Scientist: The target is a protein of unassigned function from Alphaproteobacteria.

Target sequence: MAIRATAKPDDWKRLPFAAMSPIPYRAAFDPAQFAELAKGLRPEVMEDKWFIYLDGLDLCFHRSWTGLGVYRVGFERHGETYRVVSALCAEPMLATHGAEYQARCLDFLVENLLLGGSKPFPRPADVAESAPGAFQHGFSGSGYREVPVVRRPWWTFWR

Starting binder: MKEKVKRLLKEIKKKLREELGKKSFAELLKDLFEDALEVFKKNKLTASEAKYLFDEGVYEAIQRYNGDLSNSDMNAAMKMVEAFEEKVEELEAQ

Here is the predicted structure of the unmutated complex.
């Protein structure tokens, strides 16, 4: 198990959050998990696509190359549990794939980049790539297993 | 990072700084997009190298643009970051 230094808000470039809208990400964590989340992620190599840090009880996610803020996750402590009480996503990210998809991407980042999991990457089925895994590598910097995600209205089954 | 990419980044940033105060934010981003794309093609960069140059240019533009960037300006910047990636990935795949 690698020991990870805690990222601080001024450790890397970051831009102010612009317009944000809620996404349906919900989770609860025990104190050991939250301690890992609180370490965030400080970029160290080109493949590190995210700068993540805790600001108070808000976990903030920025793209490492631009500094653009993408996600902001607010927590509340309830006894021995830290609960997600708000999850916000930059509004331009919602125009293409929607809030449900962004919540899955956020869950992927939390579980895999911060908690050491291996959940499959939610690849949008409608995105072309120059090579297999290129979209994921641009998003996460890694080569996790992928699952395609298609967003369809429920009424398409009635046609 | 290759020394060539570092030099090209300095050149892109220098040109961007020379245009500050002369162009709107939208015009700066459009010119940056075109300049980074030309650099990509002329120097036979990988798509990743080109995206890095453009992304660093976007950061520079936002940081140095003195004054009020609207939510619309920031939204446009995020959209252009995605569009540039799509374009260089498409061209690299040819």
């Amino acid at each position: 198990m690698a020991i990870r230094a805690t990222a601080k808000p001024d450790d890397w470039k970051r831009l102010p959050f612009a317009a944000m809208s809620p996404i349906p990400y919900r989770a609860a964590f025990d104190p050991a998990q939250f301690a890992e989340l609180a370490k965030g992620l400080r970029p160290e190599v080109m493949e590190d696509k995210w700068f993540i840090y805790l600001d108070g009880l808000d976990l903030c996610f920025h793209r490492s190359w631009t500094g653009l803020g993408v996600y902001r996750v607010g927590f509340e402590r309830h006894g021995e549990t830290y609960r997600v009480v708000s999850a916000l996503c930059a509004e331009p990210m919602l125009a293409t794939h929607g809030a449900e998809y962004q919540a899955r991407c956020l869950d992927f980042l939390v579980e895999n980049l911060l908690l050491g999991g291996s959940k499959p990457f939610p690849r949008p089925a409608d995105v072309a790539e120059s090579a297999p895994g290129a979209f994921q590598h641009g998003f996460s910097g890694s080569g996790y297993r992928e699952v395609p995600v298609v967003r369809r209205p429920w009424w398409t089954f009635w046609r | 990072m290759k020394e060539k990419v570092k030099r090209l980044l300095k050149e892109i940033k220098k040109k961007l700084r020379e245009e500050l105060g002369k162009k709107s934010f939208a015009e700066l981003l459009k010119d940056l997009f075109e300049d980074a794309l030309e650099v990509f093609k002329k120097n036979k960069l990988t798509a990743s190298e080109a995206k890095y140059l453009f992304d660093e240019g976007v950061y520079e533009a936002i940081q140095r643009y003195n004054g009020d960037l609207s939510n619309s300006d920031m939204n446009a910047a995020m959209k252009m970051v995605e569009a540039f990636e799509e374009k260089v990935e498409e061209l690299e795949a040819q």

Colleague: Every structure here, and every gain, loss or tie, is computed rather than measured.

Scientist: Would Tyr52Met with Tyr59Trp likely compromise the binder's hold?

Colleague: Yes, the predicted hold is far weaker. In the binder's third helix, Tyr52 rests against target Met46 and Trp65, and Tyr59 against target Lys13, Leu15 and Thr66. With both replaced, no reliable pose emerges, so the start remains the working design.

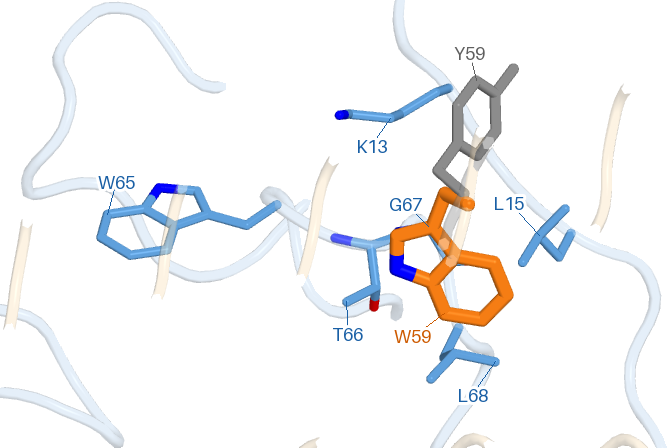
Tyr59Trp overlaid on the earlier pose near target Lys13, Leu15 and Thr66, with old side chain gray, new orange and target blue. Dashes in these pictures mark polar contacts in a single prediction; the description keeps to bonds found in a majority of the models.

Scientist: Quick check on Glu11Lys with Glu89Leu: gain, loss or wash?

Colleague: A predicted gain, and both carry forward. Binder position 11 makes no steady contact either way. In the fourth helix, Leu89 gives up a hydrogen bond to target Ser130 and only grazes Val127, Ala128, Ala134 and Phe135. These contacts don't readily explain the gain.

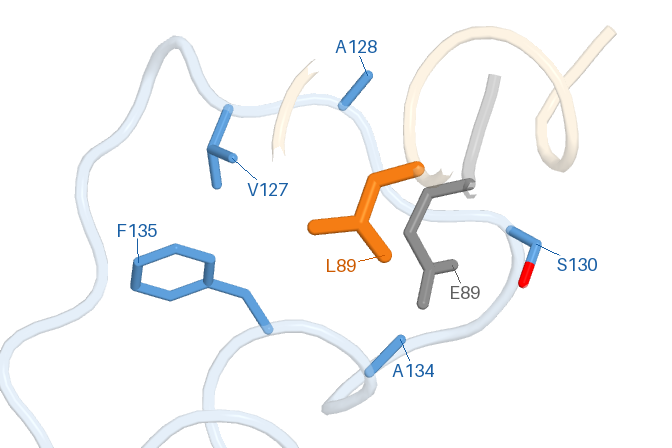
Glu89Leu near target Ser130, Ala134 and Phe135.

Scientist: Categorise Ile62Ala, Gln63Lys and Asn71Asp together: affinity-enhancing, reducing or neutral?

Colleague: Enhancing, by prediction, and all three join the working design. The smaller Ala62 still meets target Leu15, position 63 loses its faint touch there, and Asp71 settles against target Ala18. Binder Met74 also reaches Ala18, and binder Glu82 hydrogen-bonds to target Thr96. The helices may seat better, but no single substitution earns the credit.

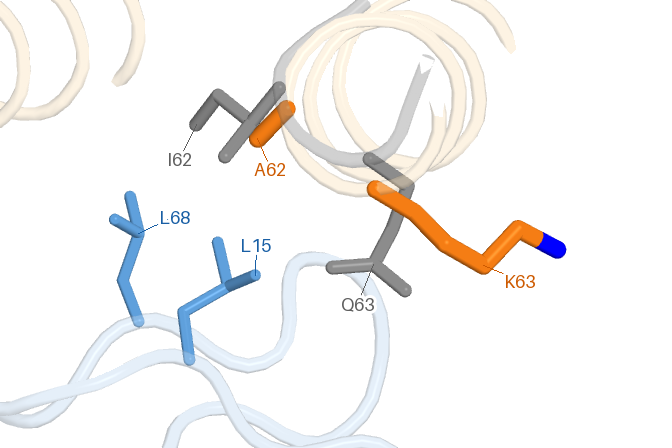
Ile62Ala and Gln63Lys near target Leu15 and Leu68.

Scientist: True or false: Met1Phe, Lys51Glu and Tyr52Met strengthen binding.

Colleague: False; predicted binding is much weaker. Position 1 stays uninvolved and Met52 keeps the tyrosine's partners. Glu51 loses target Trp65, the pose shifts, and binder Glu92 parts from target Ser130. Removing a positive charge near target Arg63 brings no evident reward.

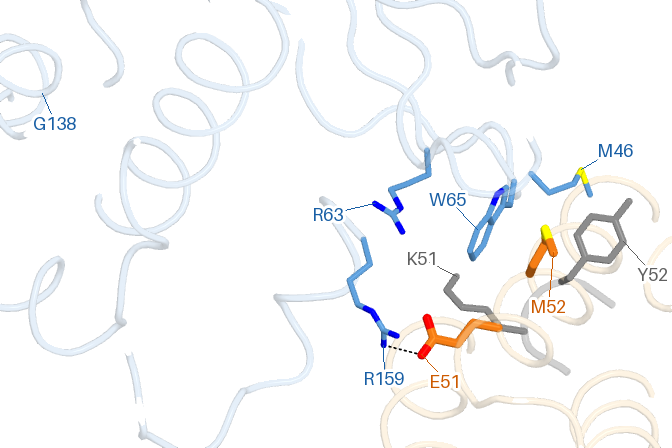
Tyr52Met and Lys51Glu near target Met46, Arg63 and Trp65.

Scientist: Would Glu56Leu, Ala77Asp and Glu82Ile loosen the hold?

Colleague: Yes, severely in the model. Leu56 forfeits the salt bridge to target Lys13, and Ile82 the hydrogen bond to target Thr96. The binder adopts a different pose, with Asp77 pairing with target Arg63 and Ile82 against target Ala134 and Gly138, which apparently doesn't compensate.

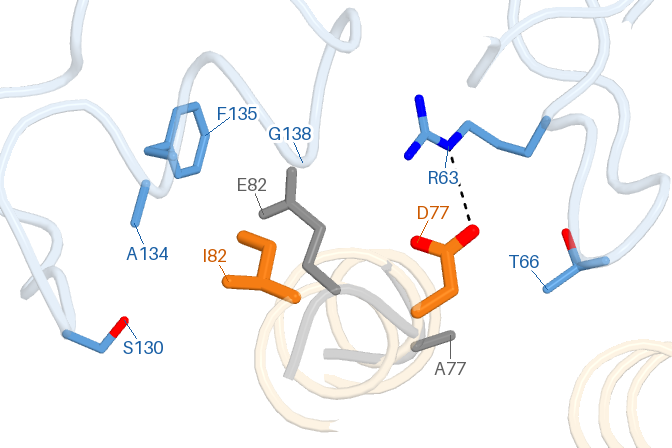
Glu82Ile and Ala77Asp near target Arg63 and Ala134, with the old binder overlaid on the new pose.

Scientist: Met74Gln, Glu85Trp and Glu90Gln: gain, loss or wash?

Colleague: A large predicted loss, with a shifted pose. Met74 lies against target Leu15 and Ala18, whereas Gln74 merely brushes target Leu68. A polar amide plausibly suits that nonpolar patch poorly, though the substitutions at the lightly engaged 85 and 90 could contribute.

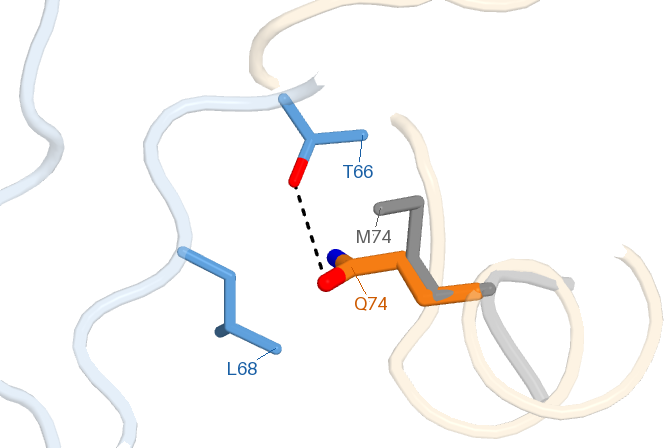
Met74Gln near target Thr66 and Leu68, with the old binder overlaid on the new pose.

Scientist: How would you categorise Tyr59Ile, Ala62Gly and Glu85Arg?

Colleague: Strongly affinity-reducing in the prediction, with no dependable pose. Isoleucine lacks the broad ring that spans target Lys13, Leu15 and Thr66, while glycine removes the methyl touching Leu15 and can destabilise a helix. Either might matter more than Glu85, which only skims target Gly138.

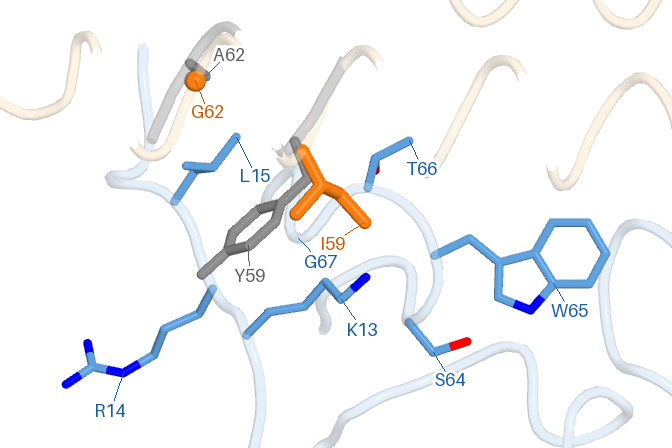
Tyr59Ile and Ala62Gly overlaid on the earlier pose near target Lys13, Leu15 and Thr66.

Scientist: True or false: Asp71Leu with Glu92Ser improves binding.

Colleague: False; it is predicted to weaken. Leu71 meets target Ala18 just as aspartate does, while the short Ser92 loses glutamate's hydrogen bond to target Ser130. That loss may contribute, despite a new bond from binder Asn75 to the target's Ala19 backbone.

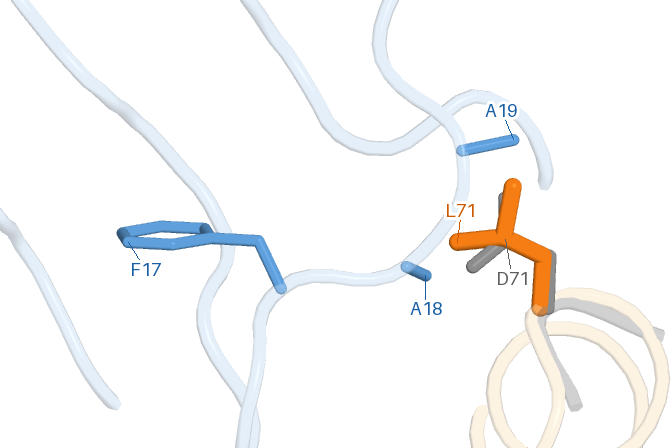
Asp71Leu near target Phe17, Ala18 and Ala19.

Scientist: Would Tyr52Met, Glu82Met and Leu89Phe compromise the hold?

Colleague: Unlikely; the modelled hold stays about the same, so they aren't kept. Met52 preserves contact with target Met46 and Trp65. Met82 trades the bond to target Thr96 for nonpolar contact with Pro92 and Met93, and Phe89 meets target Ala134. Methionine at 52 thus seems tolerable, which casts suspicion on its companions in the earlier losses.

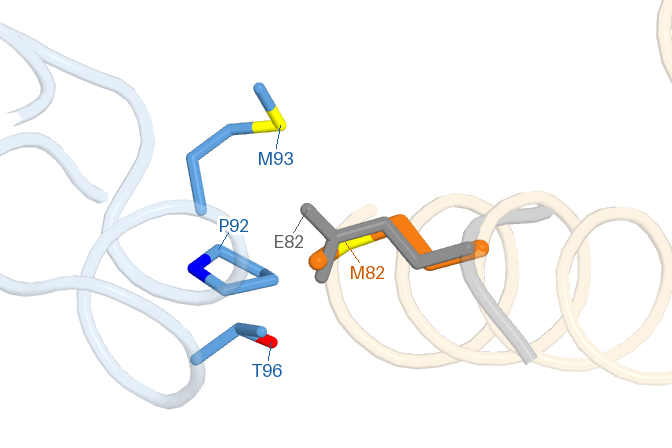
Glu82Met near target Pro92, Met93 and Thr96.

Scientist: Gain, loss or wash for Glu82Lys, Leu89Phe and Glu92Ile?

Colleague: A predicted wash. Lys82 still hydrogen-bonds to target Thr96 despite the reversed charge, while Phe89 and Ile92 find no steady partner. Binder position 92 can therefore lose its bond to target Ser130 without a net cost, so that bond alone may not explain the Ser92 design.

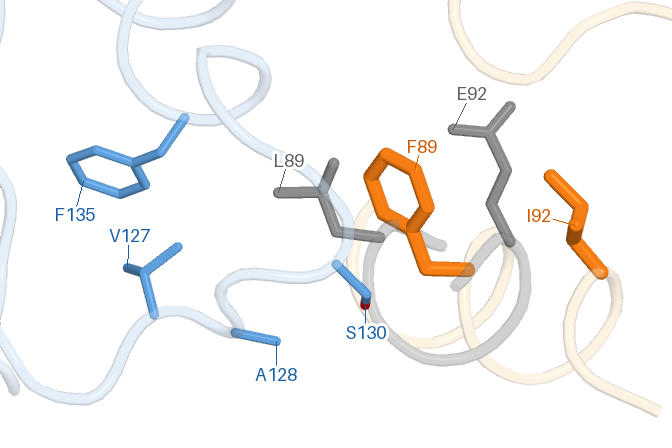
Leu89Phe and Glu92Ile near target Val127, Ser130 and Phe135.

Scientist: Categorise Ala77Arg with Glu85Asp.

Colleague: Sharply affinity-reducing, as computed, and the placement becomes uncertain. Ala77 lightly touches target Leu68, where a long, charged arginine may not fit. Shortening the barely engaged Glu85 looks milder, but the two aren't separated.

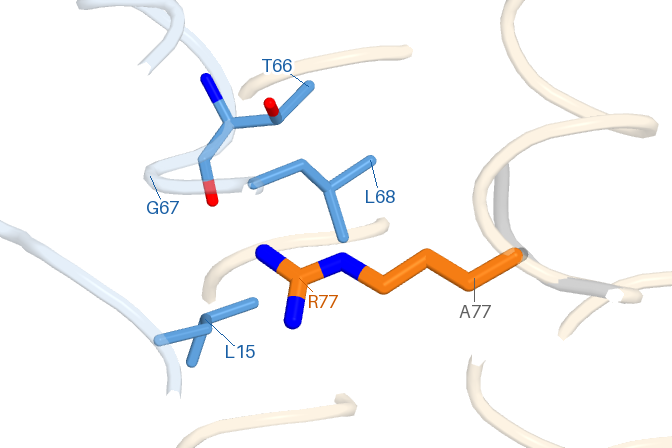
Ala77Arg overlaid on the earlier pose near target Thr66, Gly67 and Leu68.

Scientist: True or false: Tyr59Arg with Ala62Phe strengthens binding.

Colleague: False; predicted binding falls steeply, with no credible pose. Arginine replaces the ring with a positive charge beside target Lys13, and phenylalanine may crowd target Leu15, although position 62 accommodates isoleucine in the starting binder.

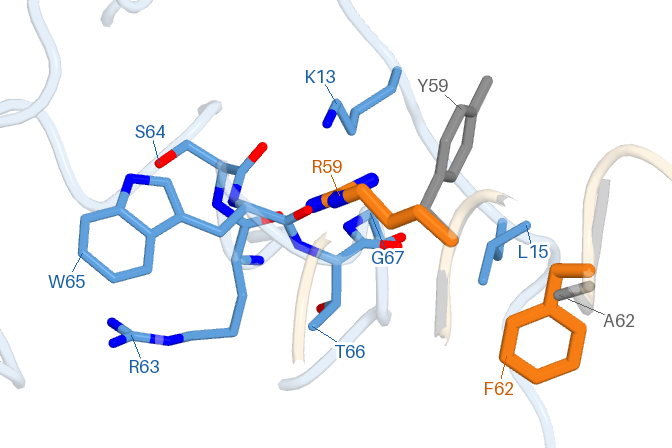
Tyr59Arg and Ala62Phe overlaid on the earlier pose near target Lys13 and Leu15.

Scientist: Would Tyr52Thr with Leu89Arg weaken the hold?

Colleague: Yes, greatly, according to the prediction. Thr52 keeps target Trp65 but no longer reaches Met46, which both tyrosine and methionine can do. Binder Lys51 also loses Trp65, and Arg89 only brushes target Ser130 and Gly138. Threonine may simply be too short.

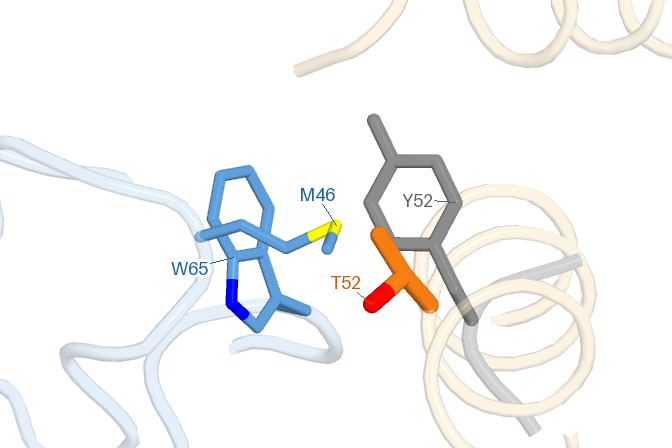
Tyr52Thr near target Met46 and Trp65.

Scientist: Met74Ile with Asn75Arg: gain, loss or wash?

Colleague: A wash in the model, so the working design stands. Ile74 retains target Ala18 but loses Leu15. Arg75 keeps target Pro92 and adds a salt bridge to Glu91. The effects may cancel, or both may be small.

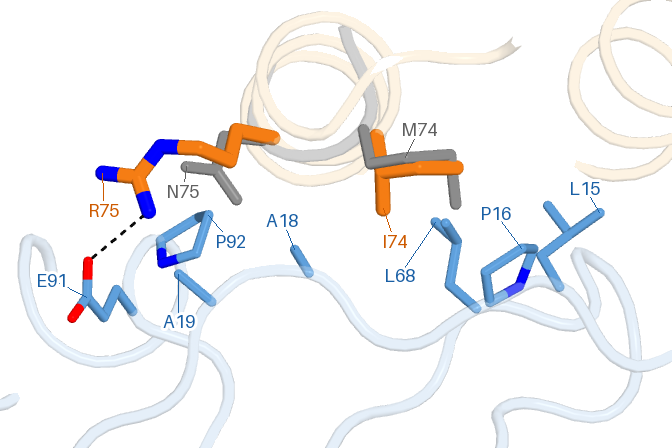
Met74Ile and Asn75Arg near target Ala18, Glu91 and Pro92.

Scientist: Which category fits Tyr52Trp with Ala77Arg?

Colleague: Affinity-reducing, by a wide predicted margin, and no pose is trustworthy. Tryptophan could be too bulky against target Met46 and Trp65. However, both designs carrying Arg77 lose their pose, so crowding near target Leu68 is the shared suspect.

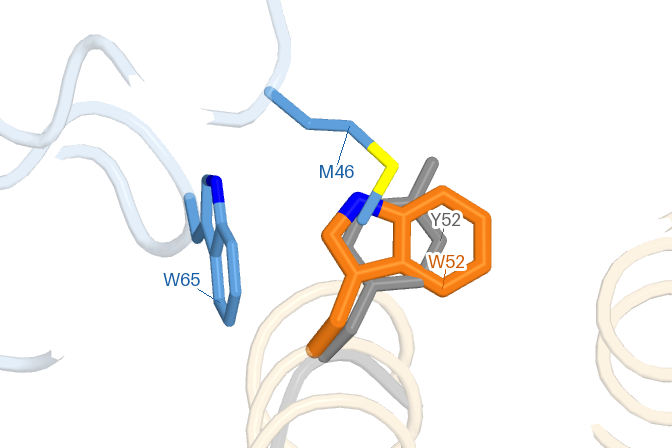
Tyr52Trp overlaid on the earlier pose near target Met46 and Trp65.

Scientist: True or false: Met78Phe with Leu89Glu strengthens binding.

Colleague: True, predicted binding improves, and both are kept. Phe78 holds methionine's contacts with target Leu68, Ala90 and Pro92 and adds Met93, plausibly filling that hydrophobic patch better. The restored Glu89 hydrogen-bonds to target Ser130, including its backbone, and binder Ala93 meets Ser130 too. Either substitution could drive the gain.

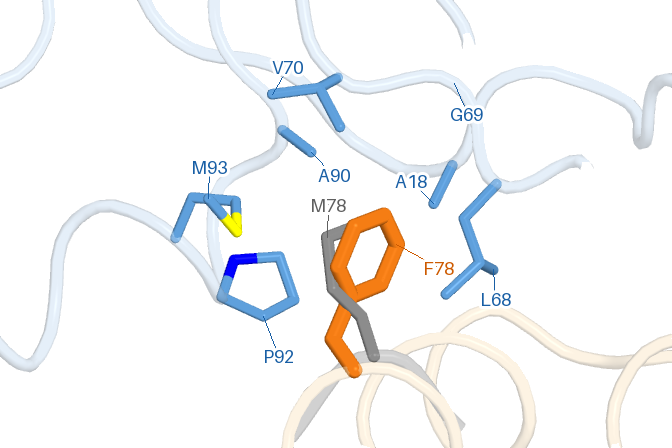
Met78Phe near target Leu68, Ala90, Pro92 and Met93.

Scientist: Would Lys51Tyr with Glu89Ser compromise the hold?

Colleague: Unlikely; the predicted hold hardly changes, and neither is adopted. Tyr51 swaps target Trp65 for Arg159, while Ser89 and binder Ala93 lose target Ser130. Those Ser130 contacts appear dispensable, unless the tyrosine offsets their loss.

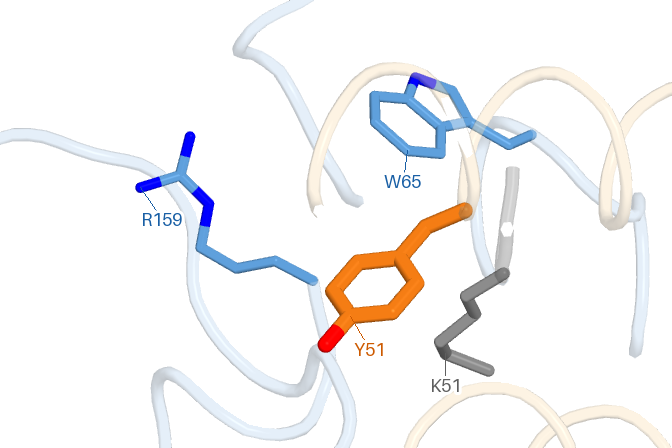
Lys51Tyr near target Trp65 and Arg159.

Scientist: Which design comes out best overall?

Colleague: The one carrying Glu11Lys, Ile62Ala, Gln63Lys, Asn71Asp and Met78Phe, with position 89 back to glutamate. Its modelled interface is confident, and it is predicted to bind far better than the start.

Final sequence: MKEKVKRLLKKIKKKLREELGKKSFAELLKDLFEDALEVFKKNKLTASEAKYLFDEGVYEAAKRYNGDLSDSDMNAAFKMVEAFEEKVEELEAQ

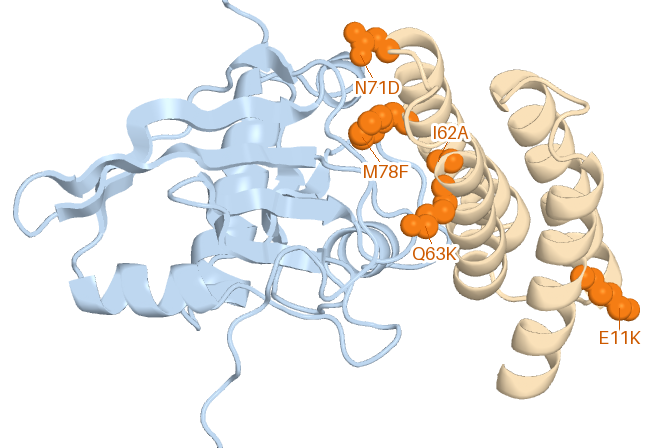
The final complex, target pale blue and binder pale orange, with side chains differing from the start as orange spheres.

Scientist: So what does this target want from a binder?

Colleague: The predictions favor two helices laid across its nonpolar patches, though grouped substitutions make individual preferences tentative. On the third helix, they favor Tyr59 over target Lys13, Leu15 and Thr66, tyrosine or methionine at 52 against target Met46 and Trp65, alanine at 62, and Glu56 paired with target Lys13. On the fourth, they favor a nonpolar 74 by target Ala18, a small 77, and phenylalanine at 78 against target Leu68, Ala90, Pro92 and Met93. Positions 82, 89 and 92 are more forgiving, with glutamates supplying hydrogen bonds to target Thr96 and Ser130. The predictions argue against replacing Tyr59, shortening 52 to threonine, putting glycine or phenylalanine at 62, making 74 polar, or placing a charge at 77.